# Mutating an antibody Fv against a lipoyl-binding domain

The antibody covers a surface of strands and loops on its target, a lipoyl-binding domain-containing protein from Bilateria. Methionines and prolines form a nonpolar patch, flanked by exposed strand backbone and an acidic loop.

Target: MHFHPKALKDVKGQIGAPMPGKVVDIKVKEGSRIEKGKQLCVLSAMKMETVVNSPMSGTIKKIYITRDMHLEGDDLILEIE

Starting Fv: VH: EVQLLESGGGLVQPGGSLRLSCAASGFIFDDAIMMWVRQAPGKGLEWVSGINFQLKSTVYADSVKGRFTISRDNSKNTLYLQMNSLRAEDTAVYYCAYYDTDIIIRTLENIWGQGTMVTVSS VL: DIQMTQSPSTLSASVGDRVTITCRASQSIRTSLAWYQQKPGKAPKLLIYKASTLQSGVPSRFSGSGSGTEFTLTISSLQPDDFATYYCQQIYDDVTFGQGTKVEIK

Computed backbone of the complex, before any changes:
Amino acid sequence: MHFHPKALKDVKGQIGAPMPGKVVDIKVKEGSRIEKGKQLCVLSAMKMETVVNSPMSGTIKKIYITRDMHLEGDDLILEIE
Amino acid sequence: EVQLLESGGGLVQPGGSLRLSCAASGFIFDDAIMMWVRQAPGKGLEWVSGINFQLKSTVYADSVKGRFTISRDNSKNTLYLQMNSLRAEDTAVYYCAYYDTDIIIRTLENIWGQGTMVTVSS
Amino acid sequence: DIQMTQSPSTLSASVGDRVTITCRASQSIRTSLAWYQQKPGKAPKLLIYKASTLQSGVPSRFSGSGSGTEFTLTISSLQPDDFATYYCQQIYDDVTFGQGTKVEIK
């Protein structure tokens, strides 16, 4: 069984998958500075590509996903500080 | 409060066309996945079509590809389903549904309208 | 397409009974499953999402369990308001529904 951490609602900057999907593309790197609304990654969900946009500005602390990984809702994508 | 209201159903002959509308209120339309789901009388639920507004990506069930088109009008907060070349088997109540893609909330909850009836009969 | 099979198709139960409805997926969907209640003439109402998370405003007598291919909706003590048809739905890869389970109150 493969464990993937969940994004905790109480931890600011933890960005979770909004829905189940496969990671198609990752638009940022650790250490990147980003603005609110910046594209973080693309998921394939419900046979459609869905962009996950940053809800905040900051610096990418850590990325927990890789291309082709299948996520469930709330699976941790990355942390912003 | 989020609300969805379908309209545009009615009686139509085979081969005819109808356009369904789903008026939305109480949420930001641009951060949504919306879909149409239908239910034939006395039958179960069948997914018909979906749209991701961020990328304008659309998808259709095989049974409706080439005949139905999902679209939106941001100025009216309205989702549409254009149905062409209608067949008897398209007879159903058509629901629109909203899936929230807000990554702050992350509830995976969804909201459904009350449905609009489409009857395809000679 | 991922096929969802519900059982039973119909069940009859008395007020106060524990009711269990099952849903089986044709392949693993991990926990990407929802349960809906639909009363005649009404739209489906979400009860459970992510297999076991209770939607806000849903009575605690409803619970969901399972992962992978087998899932269960349980009503711990059936109430008159629970007469309805119940559907499971998966959104793991595509969107498909189970065929429904009609719960009739004796």

All structures and binding outcomes here are computed predictions, not laboratory measurements. Numbering is sequential along each chain. Antibody residues are labelled heavy or light, and unlabelled residues belong to the target. Each mutant is built from and compared with the best design so far, and its mutations are kept only where stated.

## Light T31S and light Y92W

With light T31S and light Y92W, predicted binding is stronger. In CDR-L3, tryptophan keeps the backbone hydrogen bond to H70 and extends its packing from H70 to L71 and E72. In CDR-L1, serine retains only the backbone hydrogen bond to E72. The broader ring plausibly supplies the gain, although neither mutation is tested alone. Both are carried forward.

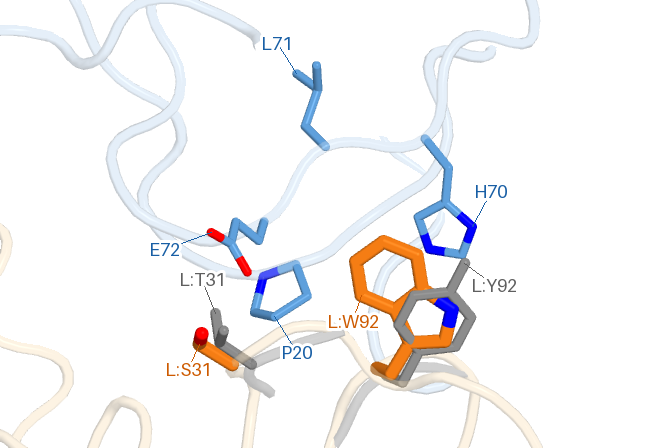
Light Y92W and light T31S are shown with old side chains gray, new ones orange, and target P20, H70, L71 and E72 blue. Throughout, dashed lines are the polar contacts of just the one model drawn; the discussion ignores those that don't recur across predictions.

## Heavy I104F and light K50R

The mutant carrying heavy I104F and light K50R ranks lower. In CDR-H3, isoleucine rests against P55, whereas phenylalanine finds no lasting partner. Arginine in CDR-L2 preserves the salt bridge to D74, so disturbed CDR-H3 packing is the likelier cause.

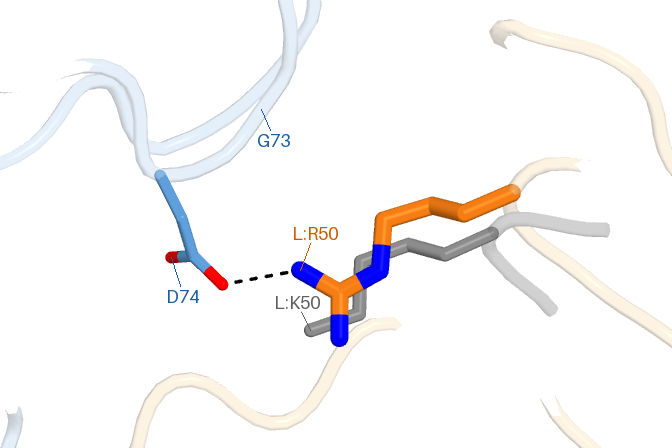
Light K50R is shown with target G73 and D74.

## Heavy R106F and light W92Y

Combining heavy R106F with light W92Y is expected to hurt. Phenylalanine in CDR-H3 contacts A7, G16 and D74 but cannot reproduce arginine's hydrogen bond to the A7 backbone. The restored tyrosine touches only H70, without the backbone hydrogen bond. Either loss could matter.

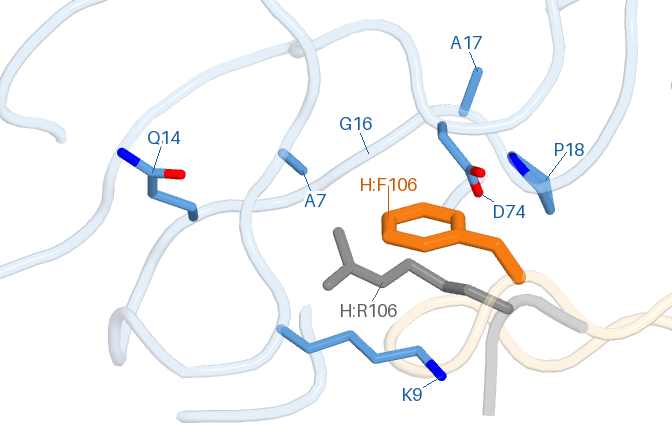
Heavy R106F is shown with target residues including A7, K9, G16 and D74.

## Heavy L55F and heavy Y99D

The calculation disfavors heavy L55F with heavy Y99D. Leucine in CDR-H2 lies along E49, T50 and V51, contacts that the rigid phenylalanine ring fails to hold. Aspartate in CDR-H3 gives up tyrosine's packing against M46 and only grazes M19, probably a poor setting for a charge.

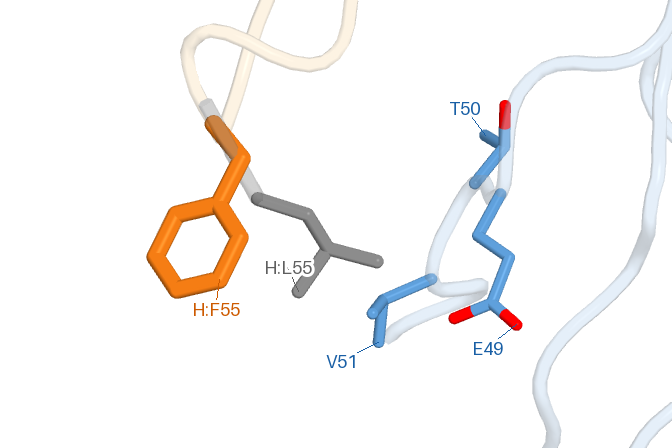
Heavy L55F is shown with target E49, T50 and V51.

## Heavy G50I and heavy R106S

Heavy G50I and heavy R106S together weaken predicted binding. Isoleucine in CDR-H2 reaches M46 and M48, but heavy M35 loses M46 and heavy V59 loses M48, suggesting that the added bulk displaces its neighbors. Serine keeps none of arginine's contacts with A7 and K9.

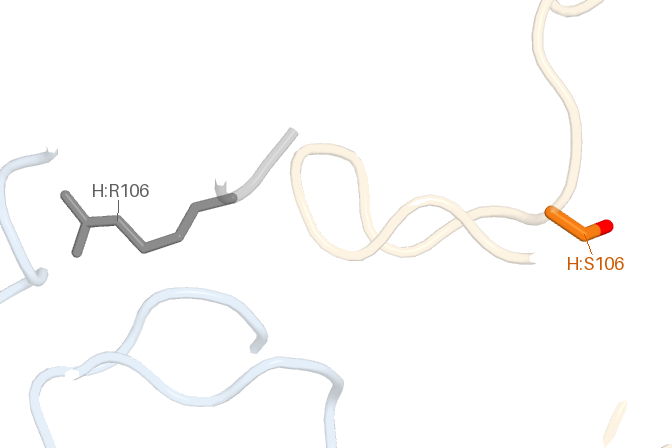
Heavy R106S is shown with the old binder laid onto the new pose and no target residue close enough to draw.

## Heavy I51V and heavy I103W

Heavy I51V with heavy I103W leaves predicted binding about the same. Either residue at heavy 51 merely brushes M48. In CDR-H3, tryptophan keeps I15 and trades P18, V52 and P55 for A7, K9, G16, D74 and a hydrogen bond to the Q14 backbone. Light R30 loses its salt bridge to E72, so gains and losses may cancel. Neither mutation is kept.

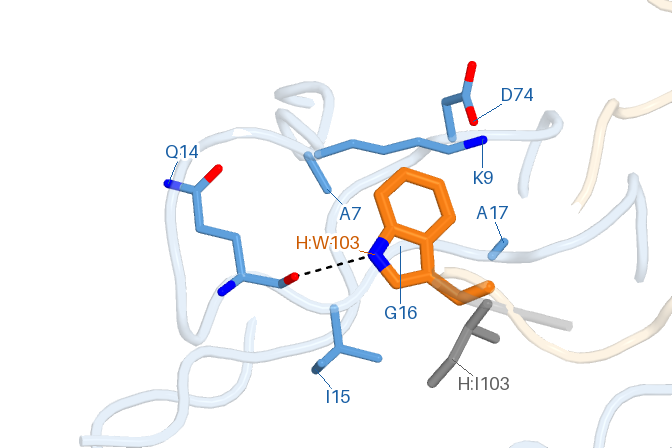
Heavy I103W is shown with target residues including A7, K9, Q14, I15 and D74.

## Heavy T101I and light S32D

Pairing heavy T101I with light S32D is expected to reduce affinity. Isoleucine in CDR-H3 packs more fully against P18 and M19, and aspartate in CDR-L1 keeps serine's contact with P20. However, heavy L55 loses E49 and heavy I103 loses V52. Adding negative charge near the acidic loop may also be costly.

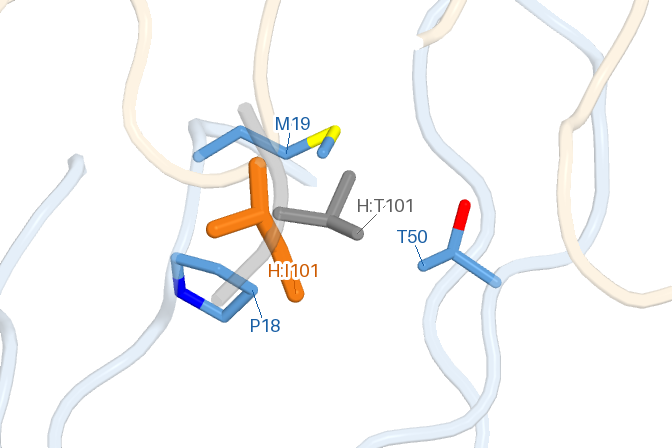
Heavy T101I is shown with target P18, M19 and T50.

## Heavy G50A and light R30D

With heavy G50A and light R30D, predicted binding is far weaker. Alanine adds packing against M48. In CDR-L1, aspartate removes arginine's salt bridges to E72 and D75 and its hydrogen bond to the H70 backbone, and places a like charge beside E72. This charge reversal probably dominates.

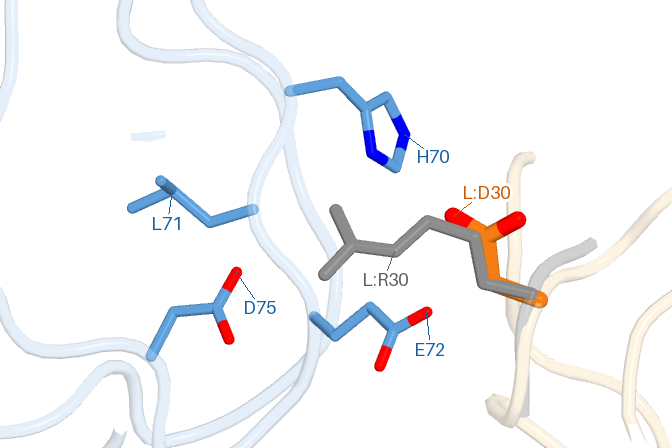
Light R30D is shown with target H70, L71, E72 and D75.

## Heavy R106N and light R30E

Heavy R106N plus light R30E ranks far lower. The antibody cannot be placed reliably, so its new contacts are unknown. Both arginines previously touch the target, and another acid at light 30 is consistent with repulsion from E72 and D75.

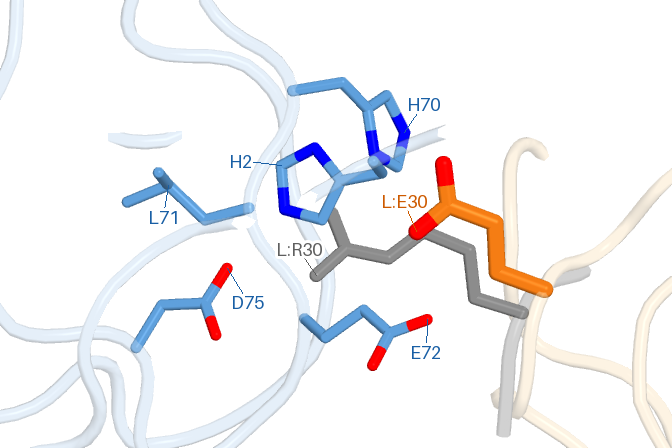
Light R30E is shown with target H2, H70, L71, E72 and D75.

## Heavy S57N and light S31Y

Together, heavy S57N and light S31Y are expected to hurt. Asparagine in CDR-H2 gains packing against M48 and E49 and a hydrogen bond to the E49 backbone, while tyrosine adds contact with E72. Light W92 loses its hydrogen bond to H70, but the contacts do not clearly explain the decline.

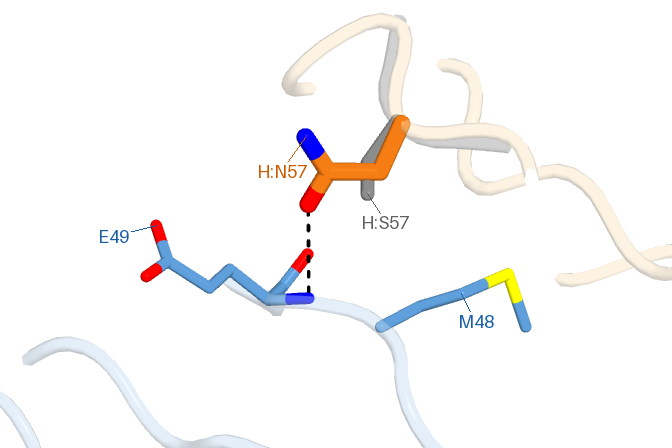
Heavy S57N is shown with target M48 and E49.

## Heavy G50I and light I91A

The calculation strongly disfavors heavy G50I with light I91A. No dependable binding geometry emerges. Light I91 in CDR-L3 ordinarily spans P20 and M46, so alanine may leave a cavity while the heavy-chain isoleucine crowds the same patch.

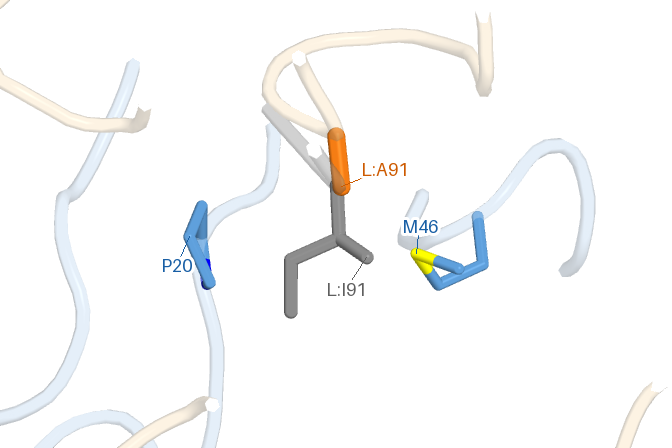
Light I91A is shown with target P20 and M46.

## Heavy T101I and light S31L

Heavy T101I, now paired with light S31L, gives weaker predicted binding. Isoleucine again settles against P18 and M19, and leucine adds packing against E72 while keeping the backbone hydrogen bond. These gains leave the result unexplained: more contact need not mean a better fit.

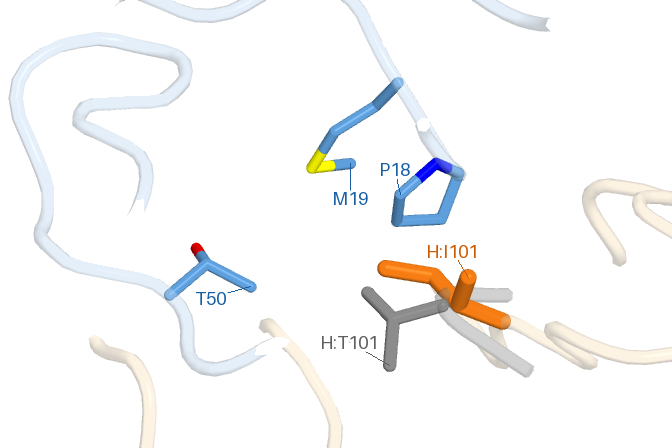
Heavy T101I is shown beside target P18, M19 and T50.

## Heavy R106N and light S31R

The mutant with heavy R106N and light S31R ranks lower. Asparagine exchanges contacts with A7 and K9 for packing and a hydrogen bond at D74. The new arginine forms no salt bridge, and light R30 loses its bridge to D75. Positive charge near the acidic loop apparently needs precise placement.

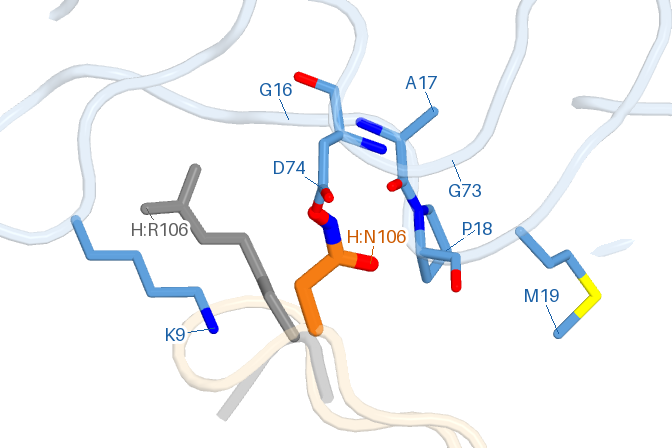
Heavy R106N is shown with target residues including K9, P18 and D74.

## Heavy I33G and heavy L108S

Heavy I33G with heavy L108S is expected to reduce affinity. The original side chains, in CDR-H1 and CDR-H3 respectively, both lean on M19, and neither replacement holds a target contact. Uncovering this methionine probably sacrifices hydrophobic burial.

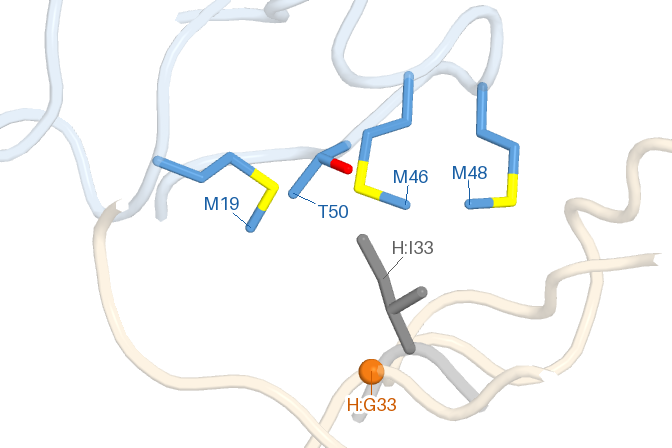
Heavy I33G is shown with target M19, M46, M48 and T50.

## Heavy G50D and heavy Y99I

With heavy G50D and heavy Y99I, predicted binding weakens. Isoleucine preserves tyrosine's contact with M46, while aspartate presses against M46 and M48, where burying a charge is probably costly. Heavy M35 also loses M46, and heavy N52 loses its hydrogen bond to T50.

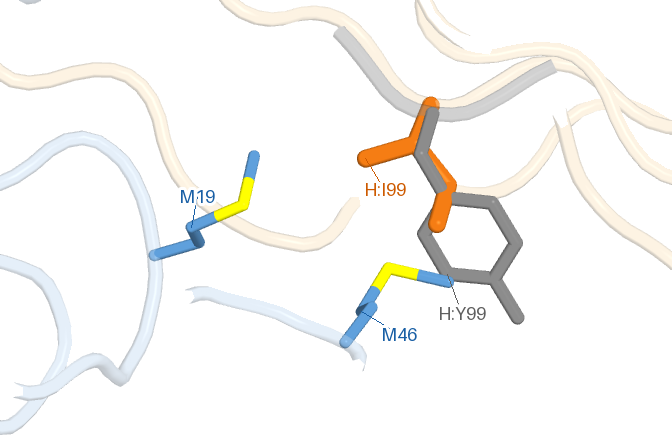
Heavy Y99I is shown with target M19 and M46.

## Heavy L55T and heavy I103V

Heavy L55T with heavy I103V is expected to enhance affinity. Threonine keeps leucine's packing against E49 and T50, gives up V51, and adds a hydrogen bond to the E49 backbone. Nearby, heavy Q54 and heavy S57 gain hydrogen bonds to the backbones of V51 and E49, respectively. Valine retains only P18 among isoleucine's partners. Better polar pairing along the strand may explain the gain, though the two effects are not separated. Both mutations are carried forward.

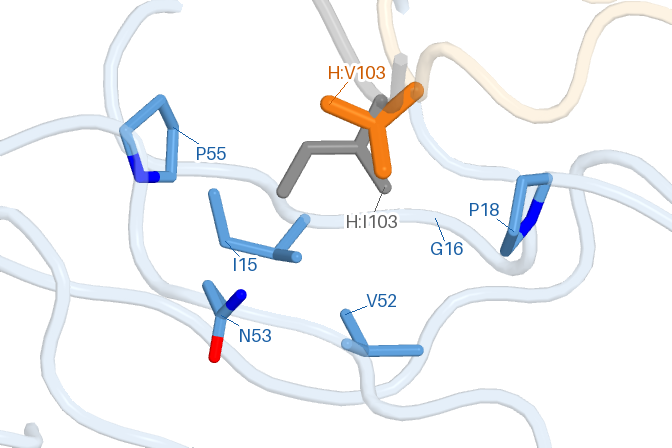
Heavy I103V is shown with target residues including I15, P18, V52 and P55.

## Light S32D and light W92F

Light S32D combined with light W92F ranks far lower. Aspartate still touches P20 but sits near the like charge of E72. Phenylalanine keeps packing against H70 while losing L71, E72 and the backbone hydrogen bond. Repulsion and reduced coverage probably compound each other.

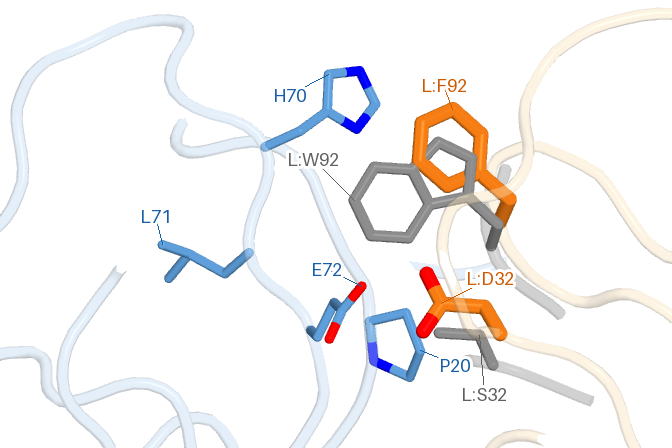
Light W92F and light S32D are shown with target P20, H70, L71 and E72.

## The resulting design

The best design overall carries heavy L55T, heavy I103V, light T31S and light Y92W. Its predicted binding is far stronger than that of the starting Fv, and its interface is modelled with moderate confidence.

Final Fv: VH: EVQLLESGGGLVQPGGSLRLSCAASGFIFDDAIMMWVRQAPGKGLEWVSGINFQTKSTVYADSVKGRFTISRDNSKNTLYLQMNSLRAEDTAVYYCAYYDTDVIIRTLENIWGQGTMVTVSS VL: DIQMTQSPSTLSASVGDRVTITCRASQSIRSSLAWYQQKPGKAPKLLIYKASTLQSGVPSRFSGSGSGTEFTLTISSLQPDDFATYYCQQIWDDVTFGQGTKVEIK

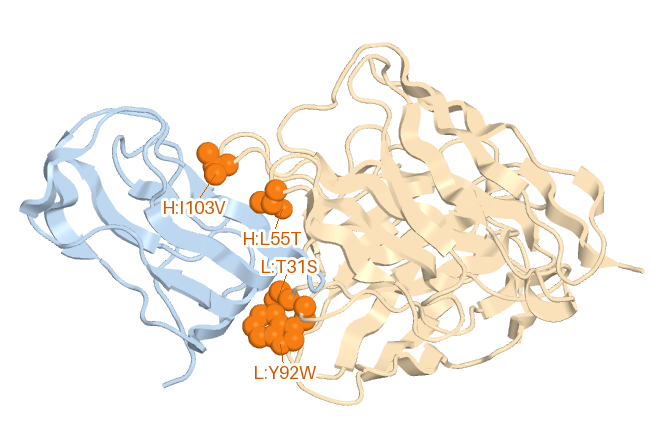
The final complex is shown with the target pale blue, the binder pale orange and the mutated side chains as orange spheres.

## What this target wants from a binder

Because the mutations come in pairs, preferences at single positions remain inferences. At the acidic loop, the predictions favor well-placed positive charges: light R30 against E72 and D75, and light K50 and heavy R106 against D74. They also favor a broad tryptophan at light 92 and small, neutral residues at light 31 and light 32.

Over P18, M19, P20, M46 and M48, the favored design provides hydrophobic cover through heavy I33, heavy M35, heavy Y99, heavy V103, light I91 and light V95, with glycine left at heavy 50. Along E49 to V51, it offers polar hydrogen-bonding partners in heavy N52, heavy Q54, heavy T55 and heavy S57.

The predictions disfavor mutants that put acids at light 30 or light 32, replace heavy R106, enlarge heavy 50 or light 31, or place phenylalanine at heavy 55 or heavy 104. They likewise argue against stripping the methionines of their cover or setting aspartate against them.